The target is a Mut7-C RNAse domain-containing protein from a Euryarchaeota archaeon.

Target sequence: MEPGLPRSRVPRREAEGPPGPRRGAGGEFAVNFACDHMLGTLAKWLRFLGHDVVYPGPLKDDELKAIAEREGRTLLTRDRELSGRAAGSLYIASDDLDEQLVQVLRQFQLPGDLSMTRCSLCNTPLRQVLKADVRGSVPDGVFERQEEFWRCDACGRFYWQGTHWNNMGARMQQIRAKAGSPPE

Starting minibinder sequence: NYIDLIFESRPDEETLEGYEKMLKLLEEFFKSEEFKKLDKGNRKYYKEMYEFYKKQYEELKKKQ

Backbone model:
């Protein structure tokens, strides 16, 4: 065996070409979450923001930590002892939902945009459906007023962008403004 | 549990009946052990949700 050929270390060149399309909020996120049982409302809101969030309900601390580690999730918890033992976890300091969202958006530099990408109840990706296929499955007034619908195939729930959605959007405008300002 | 029912209901019906259903569900929730076990900030959130739907109900009632 001849040892005369050195190993070539060609530096990796980034591919030349036009820049790829900009990745939008709600399509791809670098972080996924697991929430403890005290953070159920936060978990549902993070799903409305398009994030993958496991919320398994009451578990022993070691069981919740194991889920987060096994699935590569950031653990969000109101329990200081648990956050101290779970590497990479985030202790959620406030009991106020808006402040909890501000903290998470700041920590992970999240956009805070509502999206119809994930079911708030079961964490399953949503599928946009034809309006004709929704008839009889939502109240008649909703069907009459709305043109776009989404469905969770796991739990069967339908979604649309109505009054509640608009109210959530207004709340998120205030939360995003707070998250963009330095904390005191 | 009530929190799942609240998020499962269709509060965006924009009808008096839809808002009344949500308001009644929240009133039952406020009496429940599930609500009483929430921390203060989460209880505040659901109280604010109640006031939002109450306002929507009253505004729609004026139009009819």
């Amino acid at each position: 065996m001849e040892p005369g050929l050195p190993r070539s270390r060609v530096p990796r060149r980034e591919a030349e070409g036009p820049p790829g399309p900009r990745r939008g909020a709600g399509g791809e996120f670098a972080v996924n979450f697991a929430c403890d049982h005290m953070l159920g409302t936060l978990a549902k809101w993070l799903r409305f923001l398009g994030h993958d969030v496991v919320y398994p309900g009451p578990l022993k601390d070691d069981e919740l930590k194991a889920i987060a580690e096994r699935e590569g999730r950031t653990l969000l918890t109101r329990d200081r002892e648990l956050s101290g033992r779970a590497a990479g976890s985030l202790y959620i300091a406030s009991d106020d939902l808006d402040e909890q969202l501000v903290q998470v958006l700041r920590q992970f530099q999240l956009p805070g945009d509502l999206s119809m990408t994930r079911c708030s109840l079961c964490n399953t990706p949503l599928r946009q459906v034809l309006k004709a296929d929704v008839r009889g499955s939502v109240p008649d007034g909703v069907f009459e007023r709305q043109e776009e619908f989404w469905r969770c195939d796991a739990c069967g729930r339908f979604y649309w962008q109505g009054t509640h959605w608009n109210n959530m959007g207004a709340r998120m405008q205030q939360i995003r403004a707070k998250a963009g300002s330095p904390p005191e | 549990n009530y929190i799942d029912l609240i998020f499962e209901s269709r509060p965006d019906e924009e009808t008096l009946e839809g808002y009344e259903k949500m308001l009644k569900l929240l009133e039952e929730f406020f009496k429940s052990e599930e609500f009483k076990k929430l921390d203060k900030g989460n209880r505040k959130y659901y109280k604010e949700m109640y006031e939002f739907y109450k306002k929507q109900y009253e505004e729609l009632k004026k139009k009819q």

All structures and binding effects here are model predictions, not experimental findings.

Round 1 changes the binder's E to L at position 13 and D to E at position 39. In the starting design, our first reference, the pair appears strongly unfavorable to predicted binding. Both positions lie in loops: E13 rests against target P139, and D39 forms a salt bridge with target R78. The variant cannot be placed on the target with confidence, so we cannot read its contacts or separate the two effects.

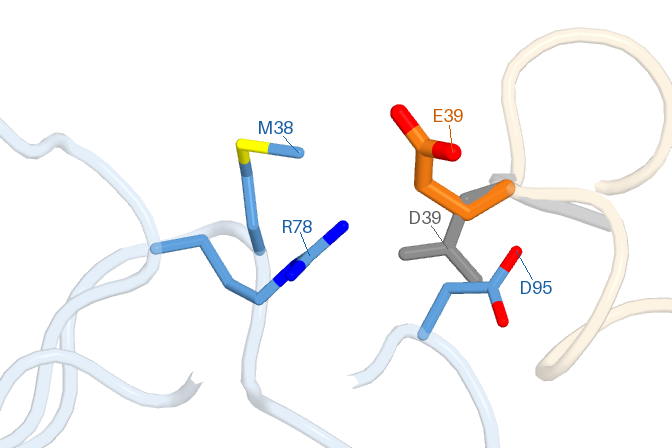
D to E at position 39, overlaid on the reference pose near target M38, R78 and D95, with the old side chain gray, the new one orange and target residues blue. The close-ups each come from a single predicted structure, whose polar contacts are dashed; the discussion ignores those that don't recur across predictions.

Round 2 makes R to F at position 10, E to F at 13, D to Y at 39 and Y to F at 45. Once these are made, the modelled interaction is severely undermined. No reliable pose emerges. Binder Y45, in helix 4, lies against target T41, W45, L97 and R171 and hydrogen-bonds to W45. Phenylalanine lacks the hydroxyl for that bond, and the other substitutions remove three charges.

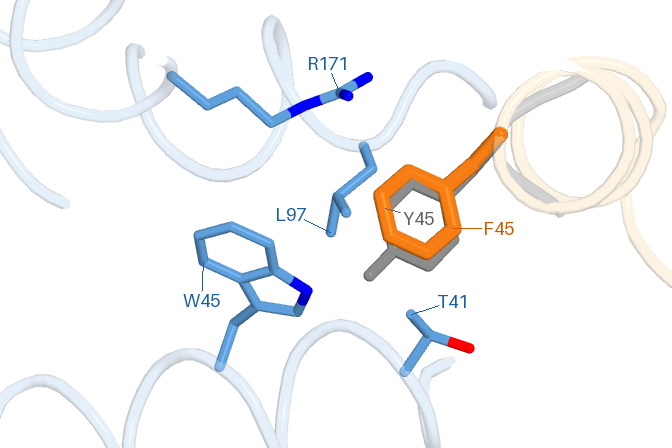
Y to F at position 45, overlaid on the reference pose among target T41, W45, L97 and R171.

Round 3 tries F to Y at position 7, K to G at 40, Y to R at 45 and Q to A at 56. Against the reference, predicted binding is much weaker. Binder K40 and Q56 only graze the target, whereas F7, in helix 1, contacts target K44 and F48. The new pose is uncertain, but arginine at 45 would bring positive charge near target R171, a plausible cost.

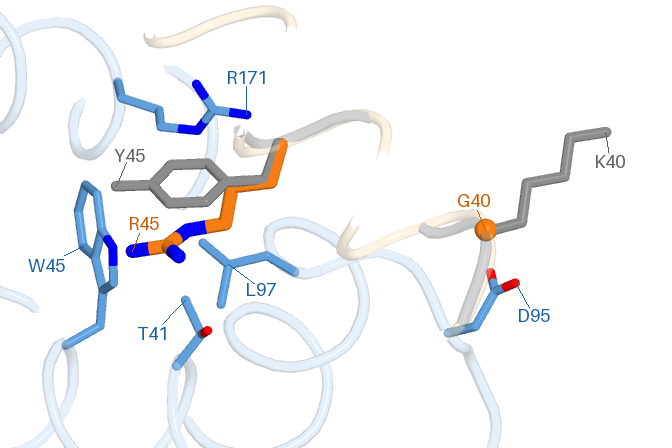
Y to R at position 45 and K to G at 40, overlaid on the reference pose near target W45, D95 and R171.

Round 4 combines D to Y at position 39 with Y to N at 46. Modelling suggests that the binder loses much of its affinity. Placement is unreliable here too. Tyrosine cannot replace the salt bridge to target R78, and asparagine may be too short to keep binder Y46's hydrogen bond to target T41.

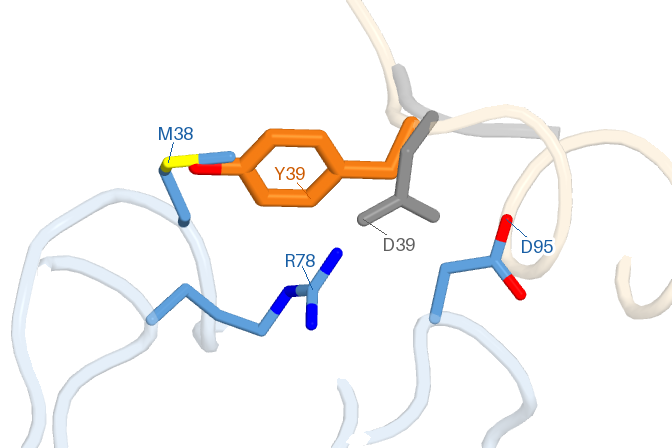
D to Y at position 39, overlaid on the reference pose beside target M38, R78 and D95.

Round 5 introduces F to Q at position 7, E to Q at 14, Y to R at 46 and F to T at 52. Predicted affinity is greatly diminished versus the reference. Three aromatic rings disappear, including binder F52, which covers target T163 and N167, and so does the charge pairing binder E14 with target R145. Without a dependable pose, we cannot rank these losses.

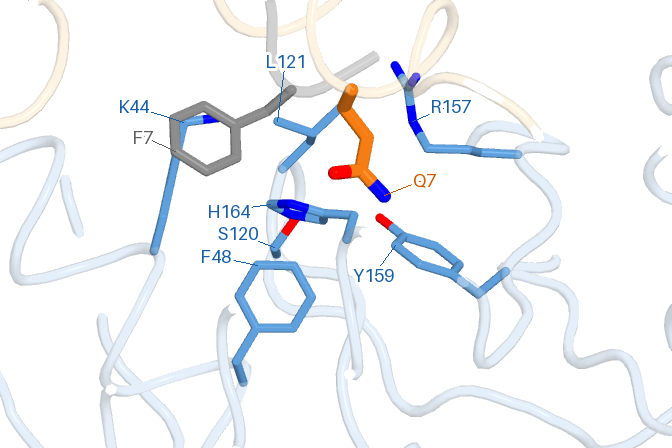
F to Q at position 7, with target residues including K44, F48 and L121.

Round 6 makes Y to H at position 46 and F to H at 52. The predictions class this pair as strongly affinity-reducing. The model finds no convincing arrangement. Histidine keeps a ring but is smaller and more polar, so it may neither reach target T41 nor cover T163 and N167 as well.

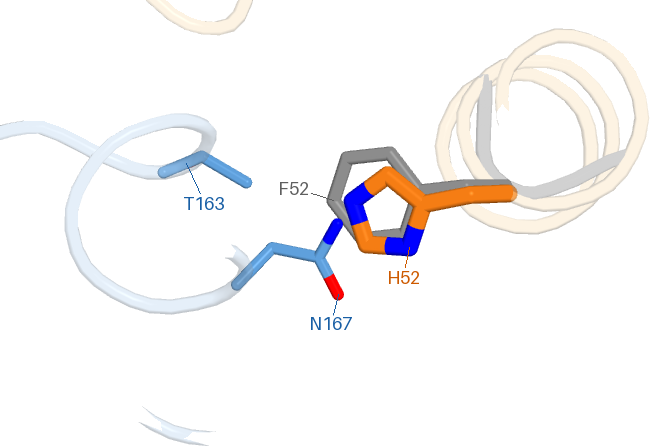
F to H at position 52, overlaid on the reference pose beside target T163 and N167.

Round 7 changes R to M at position 10 and P to Y at 11. Placed in the reference, these appear favorable to predicted binding. Binder R10 leans on target W160, while M10 only brushes F48, H164 and M168. Proline makes no steady contact, but Y11 lies against target R157, Y159, W160 and H164 and hydrogen-bonds to H164. Binder E13 also gains a bond to that histidine, while Y53 loses one. Filling this aromatic patch may explain the gain, though neither substitution is tested alone. This variant becomes the reference.

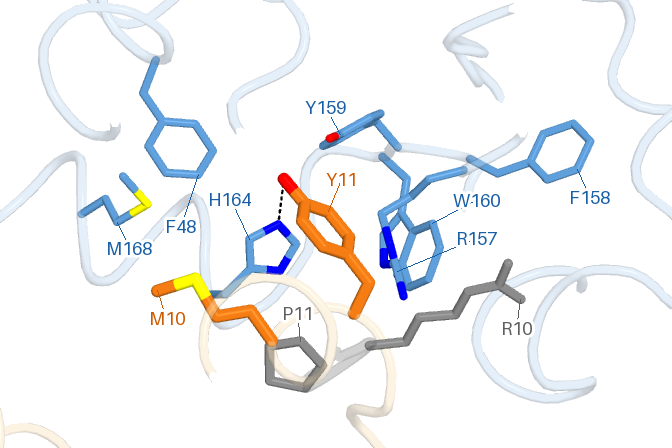
P to Y at position 11 and R to M at 10, with the old binder overlaid on the new pose, near target Y159, W160 and H164.

Round 8 tries I to Q at position 3 and Y to H at 45. With both made, the modelled interaction is badly weakened. Binder Q3 trades packing on target K44 for a hydrogen bond to T41, while binder N42 loses its own bond to T41. H45 still touches target W45 and L97, but no longer contacts T41 or R171 or hydrogen-bonds to W45. The smaller ring seems to underfill this site.

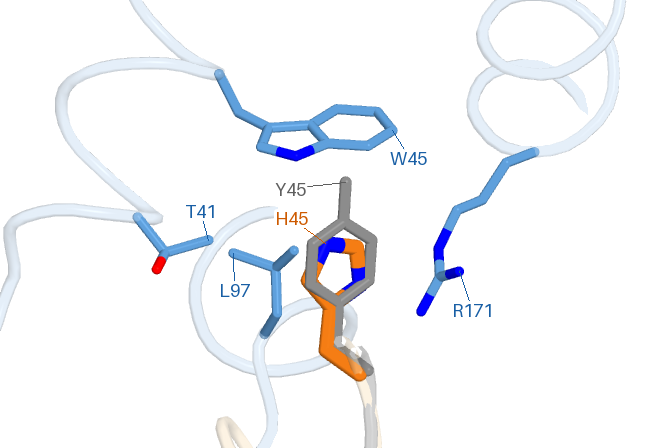
Y to H at position 45 among target T41, W45, L97 and R171.

Round 9 makes E to V at position 13, D to H at 39 and G to R at 41. Compared with the reference, expected binding is far weaker. No trustworthy pose results. Binder E13 now hydrogen-bonds to target W160 and H164 and the backbone of T163 and H164, which valine's side chain cannot do. The acid facing target R78 also goes, and arginine may crowd target D95 and D96.

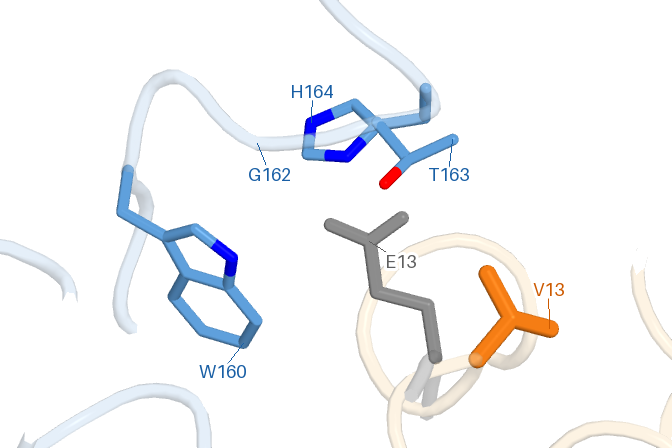
E to V at position 13, overlaid on the reference pose beside target W160, G162, T163 and H164.

Round 10 brings I to M at position 3, F to W at 7, D to E at 39 and N to M at 42. Modelling suggests that the binder gains affinity. Binder E39 keeps the salt bridge to target R78 and also reaches M38, although it sits near the like-charged D95. M42 exchanges asparagine's side-chain hydrogen bonds for packing on target T41 and L97, retaining a backbone bond to D95. W7 contacts the same target residues as F7, while M3 slips off target K44 and binder D4 loses its salt bridge there. The added packing may outweigh the losses, and all four substitutions enter the reference.

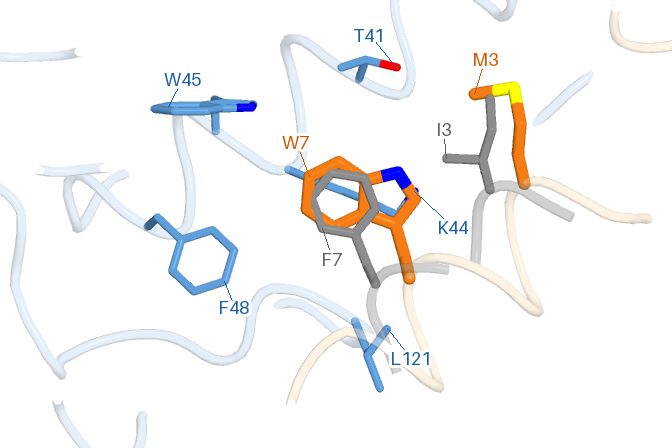
F to W at position 7 and I to M at 3, near target T41, K44, W45 and F48.

Round 11 changes E to K at position 13 and K to L at 40. Predicted affinity falls far below the reference, with no confident placement. In this reference, binder E13 only skims target P139 and V142, and K40 skims D95, so the contacts do not explain the loss.

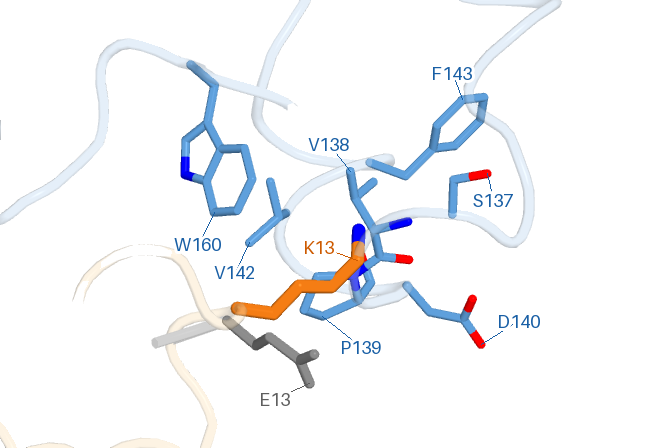
E to K at position 13, overlaid on the reference pose near target P139, V142 and W160.

Round 12 makes M to L at position 10, E to M at 13, Y to I at 45 and Y to T at 53. This set is predicted to be sharply affinity-reducing. Its pose is unresolved. Binder M10 rests on target H164, which Y53 just grazes. Isoleucine at 45 gives up both the ring and the hydroxyl that meet target W45, one of several possible causes.

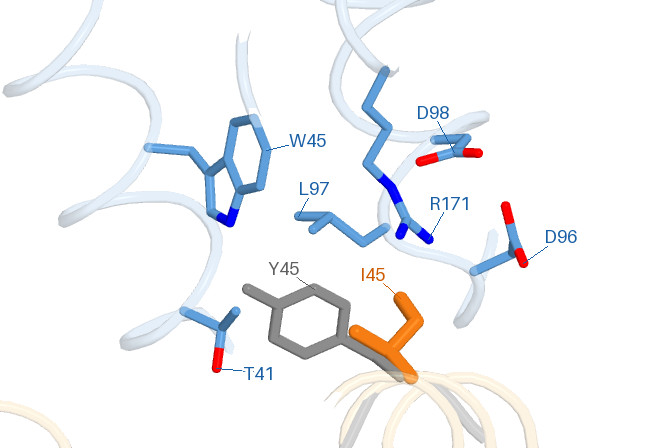
Y to I at position 45, overlaid on the reference pose among target T41, W45, L97 and R171.

Round 13 tries E to R at position 14, E to L at 39 and E to D at 48. In the reference, these seem highly unfavorable to modelled binding. The three glutamates pair with target R145, R78 and R171, respectively. No pose is secure, but reversing one charge, removing another and shortening the third side chain puts each salt bridge at risk.

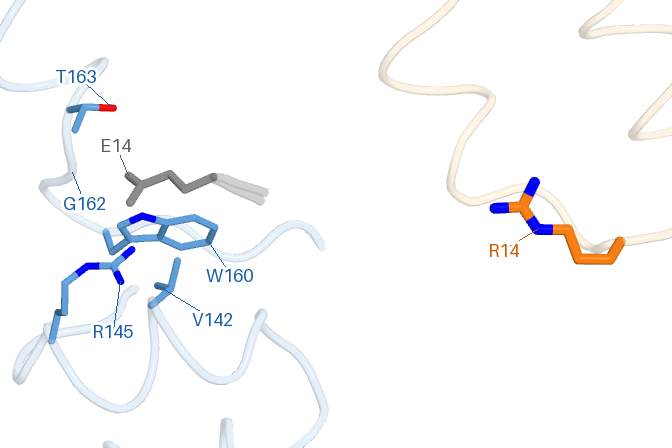
E to R at position 14, overlaid on the reference pose near target V142, R145 and W160.

Round 14 introduces Y to W at position 19, G to N at 41, F to Y at 52 and Q to M at 56. Once these are in place, the predicted interaction is greatly weakened. The variant has no clear placement. Binder Y19, in helix 2, hydrogen-bonds to target T163, and tryptophan may not reproduce that bond. Added bulk could also disturb G41's backbone bond to target D95, or F52's fit against target H164 and N167.

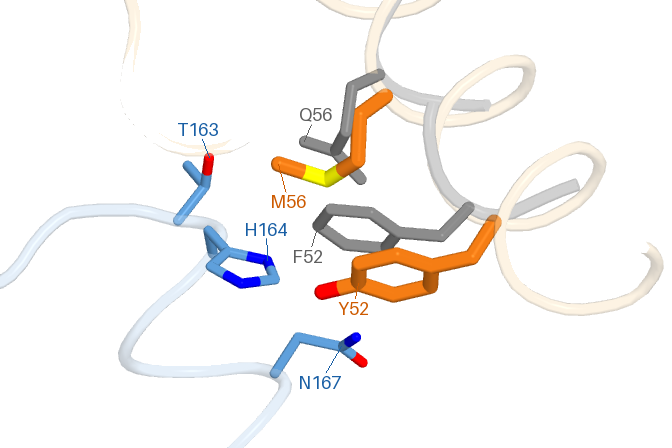
F to Y at position 52 and Q to M at 56, overlaid on the reference pose beside target T163, H164 and N167.

Round 15 makes E to I at position 13, G to I at 41 and K to R at 44. Relative to the reference, computed binding is much weaker. Arginine could in principle keep binder K44's salt bridge to target D96, whereas branched isoleucine at 41 may obstruct the close approach to target D95. Lacking a reliable pose, this remains an inference.

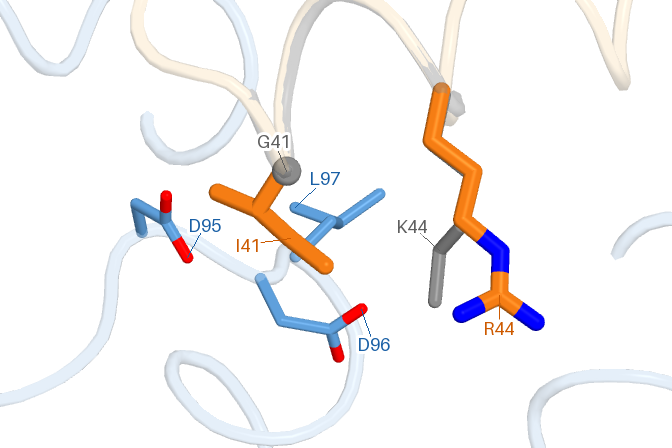
G to I at position 41 and K to R at 44, overlaid on the reference pose near target D95, D96 and L97.

Round 16 changes Y to I at position 11 and K to F at 40. Modelling suggests that the binder roughly retains its affinity. Binder I11 rests on target R157 and W160, as Y11 does in this reference, so hydrophobic bulk may suffice there. F40, like lysine, hardly meets target D95. The reference stays unchanged.

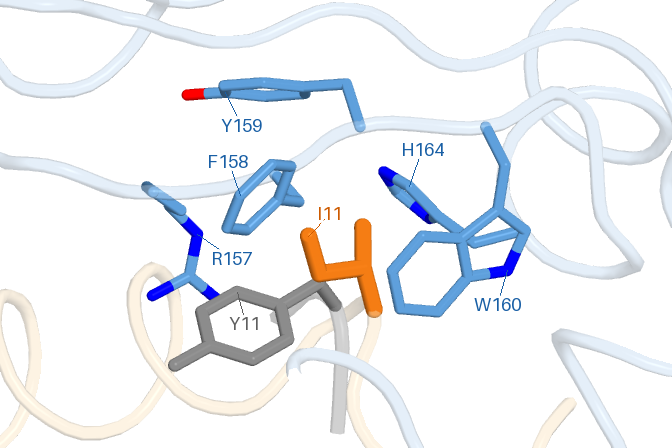
Y to I at position 11 near target R157, Y159, W160 and H164.

Round 17 makes M to I at position 3, L to K at 5 and W to F at 7. Predicted affinity improves over the reference. Binder I3 regains its packing on target K44, and F7 keeps contact with K44, W45 and F48. Position 5 has no steady target contact before or after. Binder D4 recovers its salt bridge to target K44, and Y11 its hydrogen bond to H164. Helix 1 may seat better, though no substitution is isolated. All three are kept.

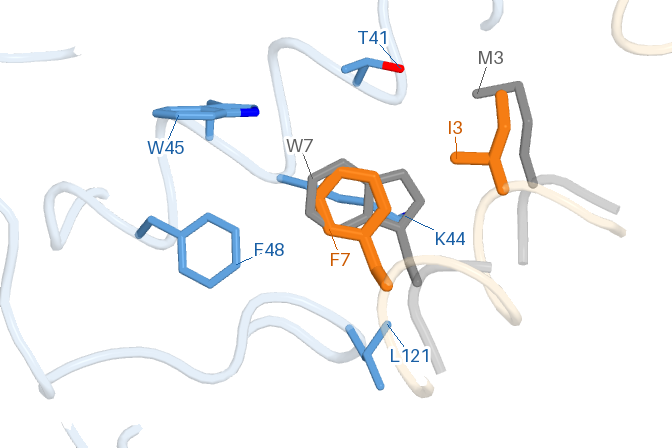
W to F at position 7 and M to I at 3, near target T41, K44, W45 and F48.

This design is the best overall, predicted to bind far better than the start, with a confidently modelled interface. It differs from the start by K5, M10, Y11, E39 and M42.

Final sequence: NYIDKIFESMYDEETLEGYEKMLKLLEEFFKSEEFKKLEKGMRKYYKEMYEFYKKQYEELKKKQ

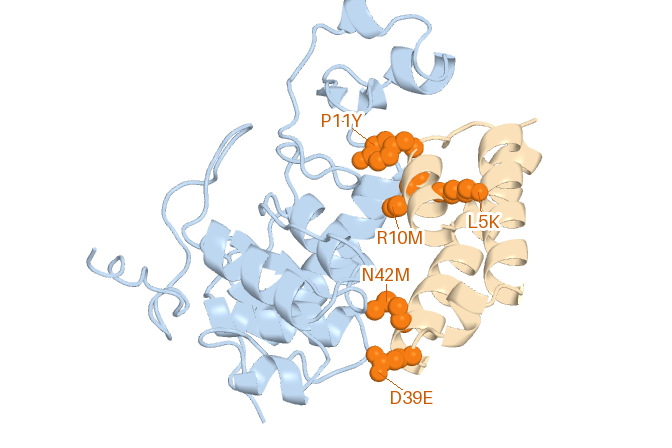
The final complex, with the target pale blue, the binder pale orange and side chains that differ from the start as orange spheres.

Taken together, the predictions favor hydrophobic packing flanked by complementary charges, although every substitution is tested alongside others. In binder helix 1, they favor I3 and F7 against the target's K44, W45 and F48 patch, methionine at 10 against H164 and M168, and tyrosine or isoleucine at 11 against W160. In helix 4, they favor glycine at 41 beside target D95, methionine at 42 against T41 and L97, tyrosines at 45 and 46 for packing and hydrogen bonds to W45 and T41, and phenylalanine at 52 over T163 and N167.

Around this core, binder D4, E14, E39 and E48 pair with target K44, R145, R78 and R171, respectively, and binder K44 pairs with target D96. Glutamate is also favored at 13, near target W160 and H164, though its contacts vary between models. The predictions argue against removing the acids at 13, 14 and 39, adding a side chain at 41, or replacing the aromatics at 45, 46 and 52, even with similar rings.